# Designing an antibody Fv against an ArnR1-like protein

The target is an ArnR1-like winged helix-turn-helix domain-containing protein from Euryarchaeota.

Target sequence: MAELLESDRIKLEILKVLSNGKVYSFYLLSKLLKTNYNTIKKNCFFLELLGLVEIVKVEREESATGIPSYRIRITKKGLDVMNRIRRKLNLP

Starting antibody Fv: VH: QVQLVQSGAEVKKPGSSVKVSCKASGYSFGDEILHWVRQAPGQGLEWMGEIIPGYGSTDYNQRFKGRVTITADESTSTAYMELSSLRSEDTAVYYCARANHDYLGAFDIWGQGTLVTVSS VL: DIVMTQTPLSLSVTPGQPASISCRSSQSLLDSDGDTALHWYLQKPGQSPQLLIYEASNRFSGVPDRFSGSGSGTDFTLKISRVEAEDVGVYYCMQASITSATFGQGTKLEIK

Predicted starting complex, target first:
Amino acid sequence: MAELLESDRIKLEILKVLSNGKVYSFYLLSKLLKTNYNTIKKNCFFLELLGLVEIVKVEREESATGIPSYRIRITKKGLDVMNRIRRKLNLP
Amino acid sequence: QVQLVQSGAEVKKPGSSVKVSCKASGYSFGDEILHWVRQAPGQGLEWMGEIIPGYGSTDYNQRFKGRVTITADESTSTAYMELSSLRSEDTAVYYCARANHDYLGAFDIWGQGTLVTVSS
Amino acid sequence: DIVMTQTPLSLSVTPGQPASISCRSSQSLLDSDGDTALHWYLQKPGQSPQLLIYEASNRFSGVPDRFSGSGSGTDFTLKISRVEAEDVGVYYCMQASITSATFGQGTKLEIK
């Protein structure tokens, strides 16, 4: 797991932004990281499969179709993994 | 409920600068992207740039490179667009608009527009 | 830079008849998941633009069901099944990218 994440710049940048514990939308992450929305979405769902983040679907009441909006937050496991990677790579 | 209210019309001379304000209410100002769009008389819409107010992150239309500065003040929920070295071609209505993060950046709320007239 | 091209630039329609507006992008707007940041706006005379269609095909809240959007990749269409007098104005398509947004030239719709 840590080996895969060490070489995966996009996943590391996502975890870095989320490390403040704040809840984000995929769109906001896309703009902050200057990375296409669908790239962010795919990587965030992959991180959720690894237990590193939690994704919550939020219903859009203004939408006639109920198209979901997503919110994401780092998990304790995600923070622990990120801290180990920072120490291994000697990052601040 | 959600509103963008802009400053009033301005008349400017060529070579000067203008700063248009956009006051937001009814939503989390720091986390939604705010855009500036202009429309010259009888012309279409032209995107000028954007800001993420809580982070100060900006992007600009390269056609305005070096002339446009977009800023935000979270304490007053107000964004500003400053256009320098004004020319007569900059006569336009200037809009601010909120990009809704749930709709892949669609502009769901627009300000009322601010007419800037540049004349010698 | 992505260029958005609308056709026609002007449209004169008898009330009750359909209207169709085309928008073409210089680059594909389709990503690997099929999501498309292509939006449609109406600017009625003397007003600010208002959102009609988001993500190519979804009607925004309060937009009548006579409006529909379709298309993917580079070719997009806005249709009005039965034009009404209140539909007069200029229609714009817009693409939204990570670092920019681009409008089409606009299509003026008039009642004849």
């Amino acid at each position: 797991m840590a080996e895969l994440l060490e070489s995966d710049r996009i996943k590391l940048e996502i975890l870095k932004v989320l490390s403040n514990g704040k809840v984000y939308s995929f769109y906001l992450l896309s703009k902050l990281l200057k990375t296409n929305y669908n790239t962010i979405k795919k990587n965030c769902f992959f991180l959720e499969l690894l237990g590193l983040v939690e994704i919550v679907k939020v219903e859009r009441e203004e939408s006639a179709t109920g198209i979901p909006s997503y919110r994401i937050r780092i998990t304790k496991k995600g923070l622990d993994v990120m801290n180990r990677i920072r120490r291994k790579l000697n990052l601040p | 409920q959600v509103q963008l209210v802009q400053s009033g019309a301005e008349v400017k001379k060529p070579g000067s600068s203008v700063k248009v304000s956009c006051k937001a209410s009814g939503y989390s100002f720091g986390d939604e992207i705010l855009h500036w769009v202009r429309q010259a008389p009888g012309q279409g819409l032209e995107w000028m740039g954007e800001i993420i107010p809580g982070y100060g992150s900006t992007d600009y239309n390269q056609r305005f490179k070096g002339r446009v500065t977009i800023t935000a003040d979270e304490s007053t929920s107000t964004a500003y667009m400053e256009l320098s070295s004004l020319r007569s071609e900059d006569t336009a209505v200037y809009y601010c608009a909120r990009a809704n993060h749930d709709y892949l950046g669609a502009f769901d709320i627009w300000g009322q527009g601010t007419l800037v007239t540049v004349s010698s | 830079d992505i260029v958005m091209t609308q056709t026609p630039l002007s449209l004169s329609v008898t009330p009750g008849q359909p209207a169709s507006i085309s928008c073409r992008s210089s680059q594909s707007l389709l990503d690997s998941d099929g999501d498309t940041a292509l939006h449609w706006y109406l600017q009625k005379p003397g007003q600010s633009p208002q959102l009609l269609i988001y993500e190519a095909s979804n009607r925004f809240s309060g937009v009548p069901d006579r409006f529909s959007g379709s298309g993917s990749g580079t070719d997009f269409t806005l249709k009005i099944s039965r034009v009404e007098a209140e539909d007069v104005g200029v229609y714009y398509c817009m693409q939204a990218s990570i670092t920019s947004a681009t409008f089409g030239q606009g299509t003026k719709l008039e009642i004849k």

All structures and binding effects described here are computed predictions, not laboratory measurements.

## The heavy-chain loops

H:L104, in CDR-H3, rests against Y37 on a target helix. (H: and L: mark the heavy and light chains, target residues have no prefix, and each chain is numbered sequentially.) Is predicted binding lower or higher after H:L104->N?

Lower, so the starting design remains the current lead. The variant has no reliable pose, but polar asparagine is probably a poorer partner for the aromatic ring.

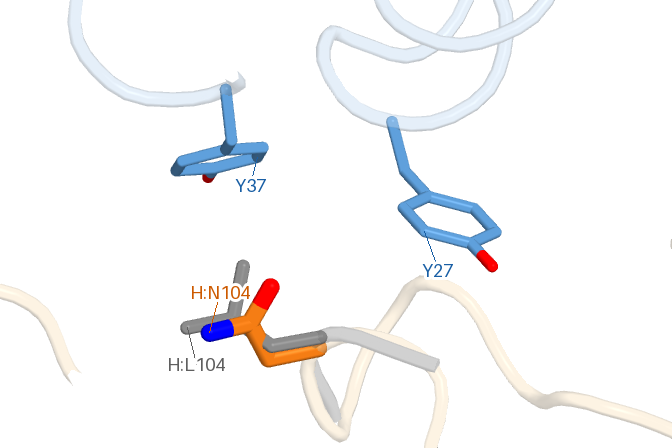
H:L104->N laid onto the earlier pose near Y27 and Y37, with the old side chain gray, the new one orange and target residues blue. Here and below, any dashes link polar atoms that lie close in one sampled model; the discussion ignores those that don't recur across predictions.

H:Y55, in CDR-H2, hydrogen-bonds to K22 and Y24 and touches L32. H:D102, in CDR-H3, lies against R60 and S69, hydrogen-bonds to S69 and forms a salt bridge with R71. Is H:Y55->K + H:D102->Y expected to increase affinity?

No; a decrease is expected, and the binding geometry is uncertain. Placing lysine near K22 or removing the charge opposite R71 could be responsible.

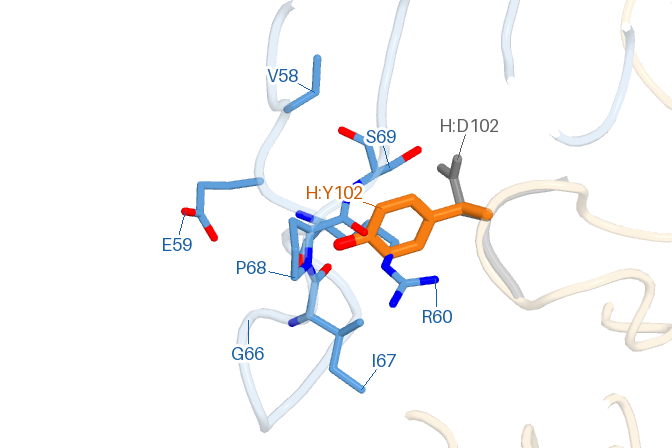
H:D102->Y laid onto the earlier pose near R60, I67 and S69.

Suppose only H:D102, the partner of S69 and R71, changes. Would you rate H:D102->H as positive, negative or null for affinity?

Negative, most likely. No dependable complex emerges, but both replacements tried here remove a negative charge, suggesting that the pairing with R71 matters.

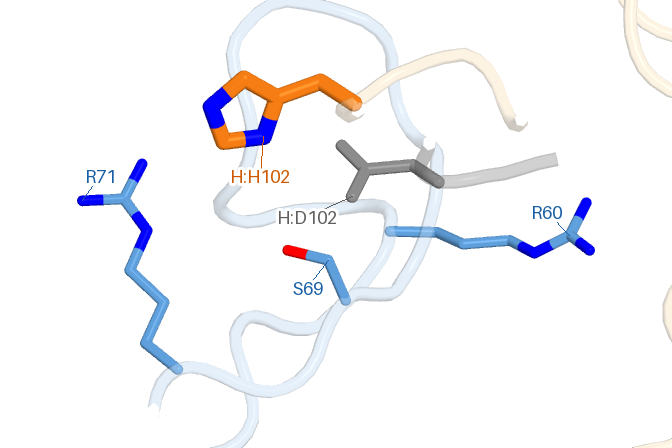
H:D102->H beside R60, S69 and R71.

H:I52, in CDR-H2, nestles against the helical residues L28, K31 and L32, while H:L104 meets Y37. If we introduce H:I52->L + H:L104->T, does binding go down?

Yes, it is predicted to drop, with no trustworthy pose. Altered branching at H:52 or shorter reach at H:104 might loosen the fit; this trial cannot separate them.

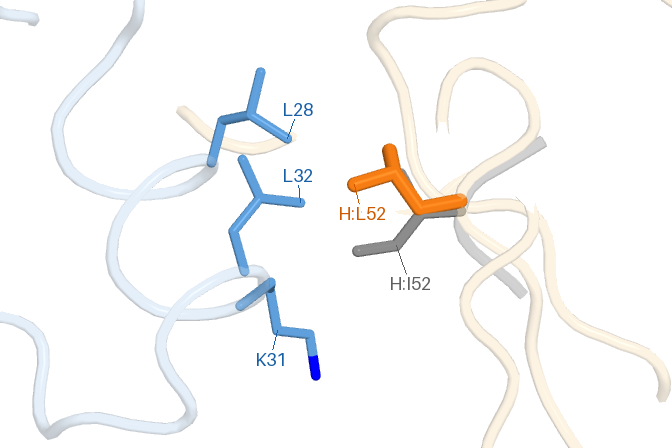
H:I52->L beside L28, K31 and L32.

H:H101, in CDR-H3, sits against S25 and Y27 and hydrogen-bonds to R71. Is modelled binding lower or higher after H:H101->L?

Lower. The new contacts cannot be assigned, though leucine's inability to form side-chain hydrogen bonds is a plausible cause.

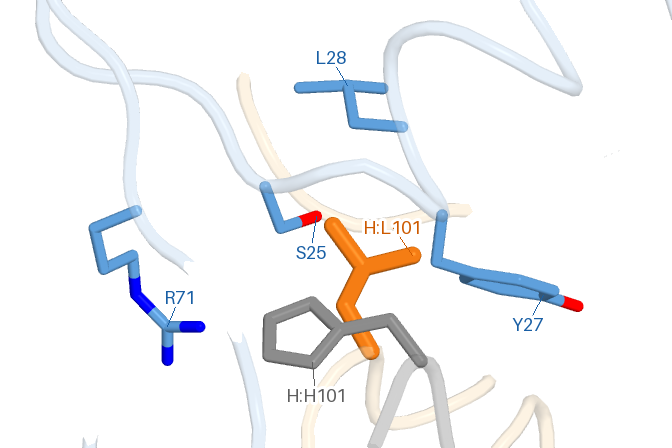
H:H101->L among S25, Y27, L28 and R71.

## CDR-L1 and CDR-H3

In CDR-L1, L:D31 grazes N38, while L:D33 leans on N38 and forms a salt bridge with K42. Is L:D31->N + L:D33->L expected to increase affinity?

No; a decrease is expected. Leucine may suit this polar patch poorly, but with paired replacements and no reliable pose, the cause stays open.

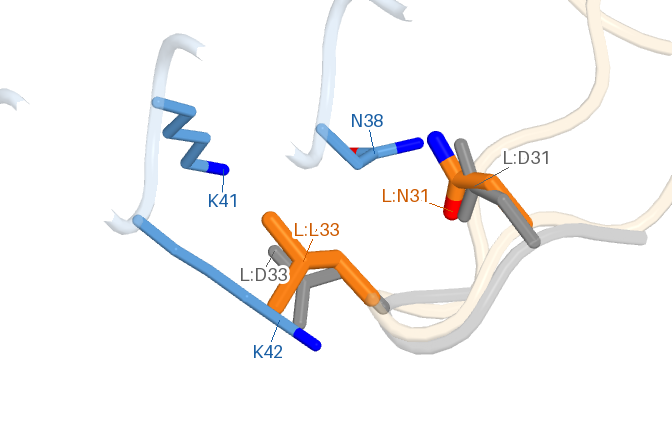
L:D31->N + L:D33->L laid onto the earlier pose near N38, K41 and K42.

H:Y103, in CDR-H3, only brushes R60, E62 and S63. Is H:Y103->D positive, negative or null for affinity?

Null, most likely, and the starting design stays. The aspartate just reaches Y27, while H:D102 loses its packing with R60 and L:D33 leaves N38 and K42. Neither the tyrosine nor those contacts seem essential here.

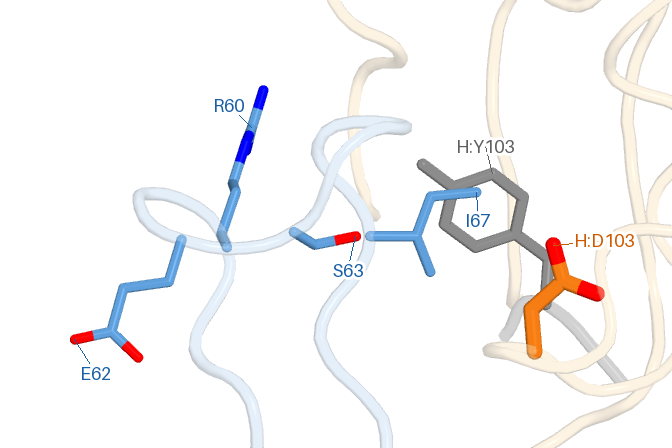
H:Y103->D with R60, E62, S63 and I67.

Return to H:H101, which contacts S25, Y27 and R71. If we introduce H:H101->Q, does binding go down?

No, predicted binding goes up, and this becomes the current lead. Glutamine stays against Y27 and hydrogen-bonds to S25 instead of R71; elsewhere, the L:D33 bridge to K42 disappears. Alongside the leucine result, this suggests that the site rewards hydrogen bonding, with flexible glutamine fitting better than histidine.

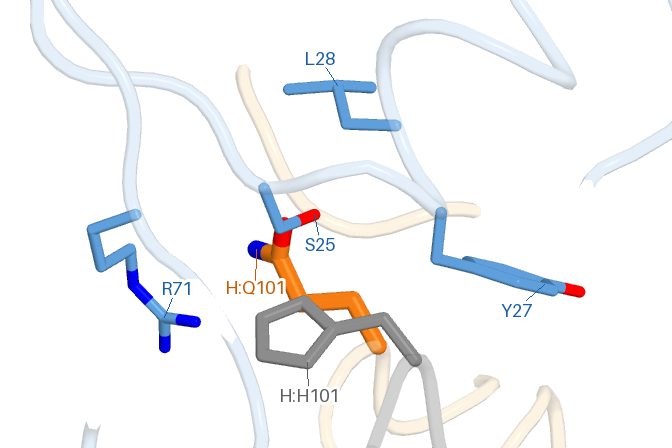
H:H101->Q among S25, Y27, L28 and R71.

## CDR-L3

L:I98 lies along the target loop at K34, T35 and N36, and its backbone hydrogen-bonds to K31. Is computed binding lower or higher after L:I98->E?

Lower, so isoleucine stays. Glutamate only skims K31 and N36. Contacts form elsewhere, including a salt bridge from L:D31 to K41, but H:D59 loses its bridge to K34 and L:S97 its backbone bond to K31. Despite the nearby lysines, nonpolar packing seems more useful here than charge.

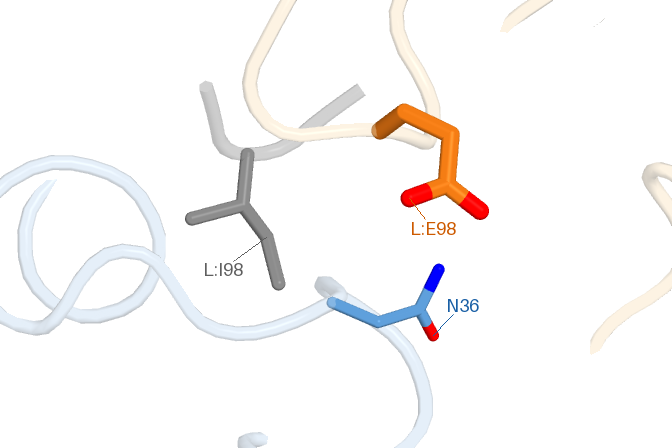
L:I98->E near N36, with the earlier binder laid onto the new pose.

Nearby, L:A96 makes no consistent contact with the target. Is L:A96->I expected to increase affinity?

Yes, an increase is expected, and the replacement joins the current lead. Isoleucine itself only grazes Y27, but L:D35 now touches I67, while L:E55 and L:N58 hydrogen-bond to the backbones of I67 and G66, respectively. The added bulk may act indirectly, settling the light chain against that loop.

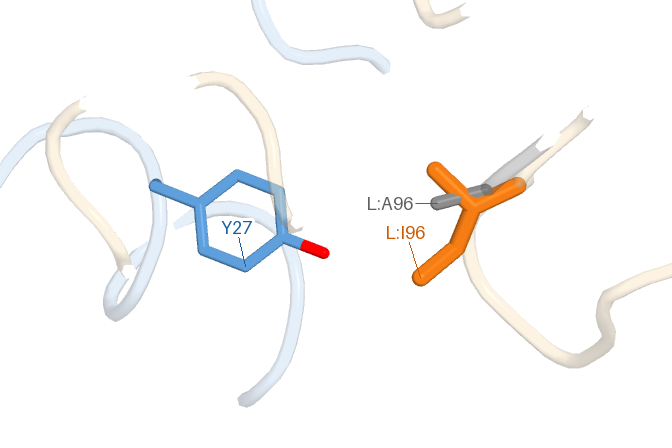
L:A96->I near Y27.

L:I98 still spans K34 to N36 and holds its backbone bond to K31. Would you rate L:I98->W as positive, negative or null for affinity?

Strongly negative in the prediction. Tryptophan keeps the local packing and bonds to the K34 backbone instead of K31, but the newly gained G66 and I67 contacts vanish. Although L:D35 gains a bridge to K41, the large ring probably shifts the light chain unfavorably.

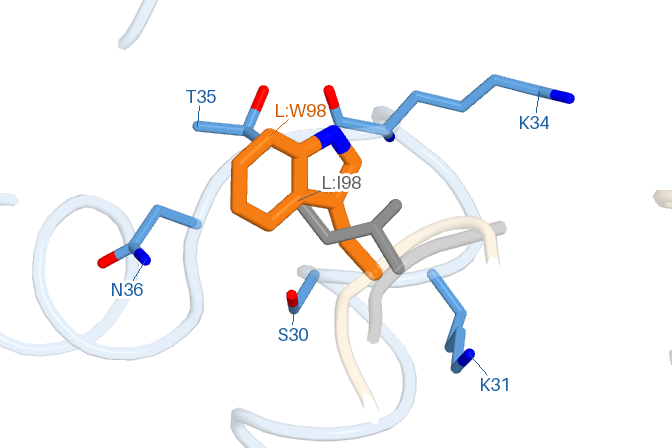
L:I98->W beside K31, K34, T35 and N36.

## Across the light-chain loops

In the current lead, L:D31 hydrogen-bonds to N38, while L:D33 touches N38 and again pairs with K42. If we introduce L:D31->I + L:D33->T, does binding go down?

No, it is predicted to rise, and both replacements are carried forward. Threonine stays against N38, and isoleucine lightly touches I67. L:D35 trades I67 for N36 and a bond to the Y37 backbone, H:L104 gains Y27, and L:N58 releases G66. This rearrangement may outweigh the lost salt bridge, though neither replacement can be credited alone.

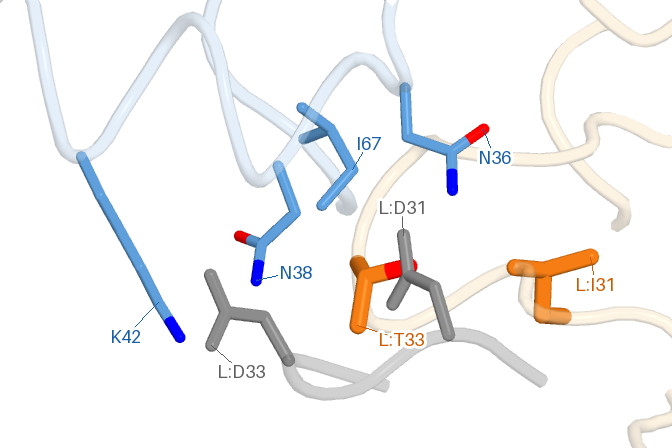
L:D31->I + L:D33->T with N36, N38, K42 and I67.

L:I98 now rests on K34 and T35, its backbone still bonded to K31. Is predicted binding lower or higher after L:I98->L?

Neither; it is essentially the same, and the current lead stays. Leucine preserves those contacts and also leans on K31. Given the glutamate and tryptophan results, moderate size and nonpolar character appear to matter more than branching.

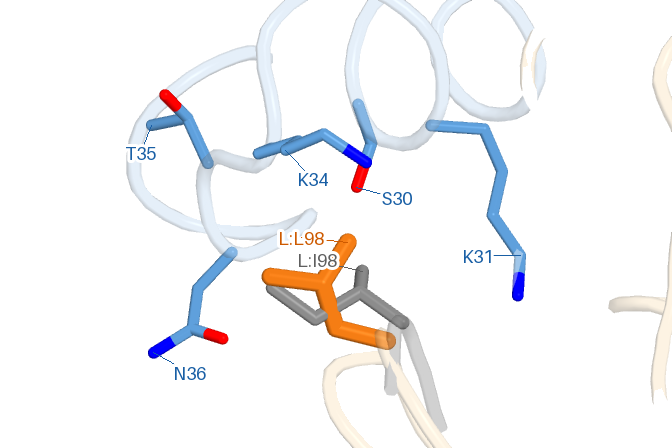
L:I98->L beside K31, K34, T35 and N36.

L:T33 sits against N38 on a target helix. Is L:T33->R expected to increase affinity?

No; a large decrease is expected. Arginine finds no lasting partner. L:I98 regains N36, but L:D35 loses it, and H:L104 leaves Y27 and I67. A long, positive side chain may be unwelcome near K41 and K42.

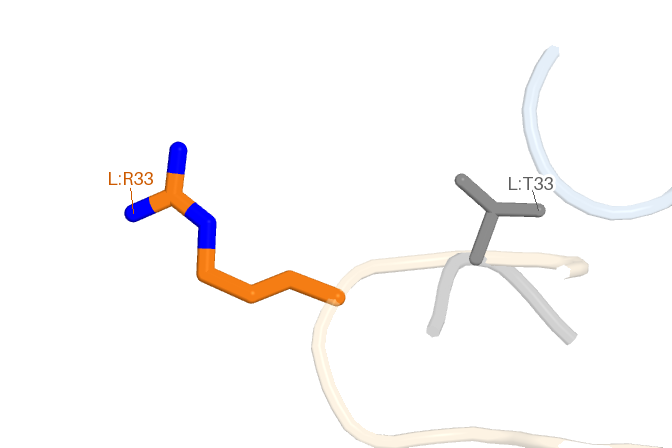
L:T33->R, with the earlier binder laid onto the new pose.

L:N58, in CDR-L2, lies against T65 and hydrogen-bonds to both its backbone and its side chain. Is L:N58->M positive, negative or null for affinity?

Negative, by a large predicted margin. Methionine touches A64 and T65 without the hydrogen bonds. L:I31 gains Y37, but H:L104 loses Y27 and I67, and L:T33 loses N38. Asparagine's amide probably anchors this loop in a way that packing alone cannot.

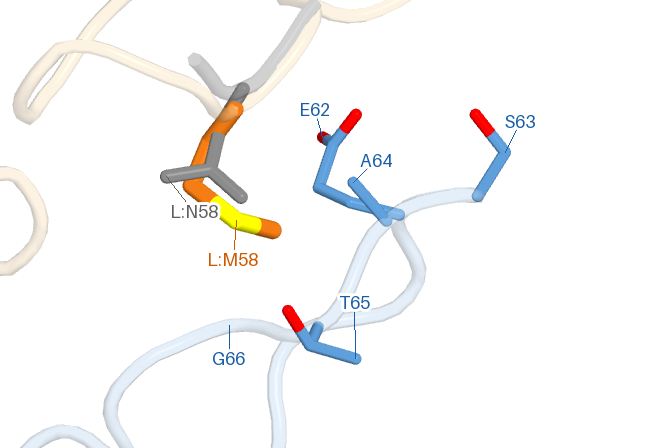
L:N58->M beside A64, T65 and G66.

## The whole interface

The best design carries H:H101->Q + L:D31->I + L:D33->T + L:A96->I and is predicted to bind far better than the starting design.

Final sequence: VH: QVQLVQSGAEVKKPGSSVKVSCKASGYSFGDEILHWVRQAPGQGLEWMGEIIPGYGSTDYNQRFKGRVTITADESTSTAYMELSSLRSEDTAVYYCARANQDYLGAFDIWGQGTLVTVSS VL: DIVMTQTPLSLSVTPGQPASISCRSSQSLLISTGDTALHWYLQKPGQSPQLLIYEASNRFSGVPDRFSGSGSGTDFTLKISRVEAEDVGVYYCMQISITSATFGQGTKLEIK

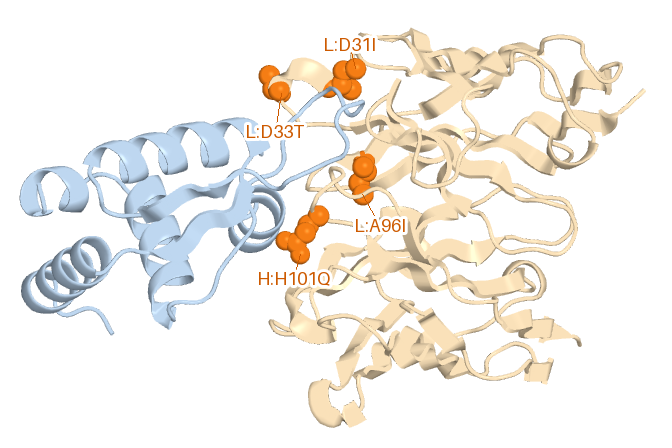
The final complex, with the target pale blue, the binder pale orange and side chains that differ from the start as orange spheres.

The predictions favor nonpolar packing surrounded by well-placed polar groups. H:I33 and H:I52 cover the helix from Y27 to L32, H:Y55 meets Y24 and L32, and H:L104 reaches Y27, Y37 and I67. Salt bridges join H:E50 to K31, H:D59 to K34, H:D102 to R71 and L:E55 to R60, although among these acids only H:D102 is probed by replacement.

The favored side chains are glutamine at H:101, aspartate at H:102 and asparagine at L:58 for polar bonds, with leucine at H:104 and isoleucine or leucine at L:98 for packing. Isoleucine at L:96 is also favored, as is the pair L:I31 and L:T33. The predictions argue against nonpolar replacements at H:101 or L:58, losing the acid at H:102, small polar residues at H:104, glutamate or tryptophan at L:98, and arginine at L:33.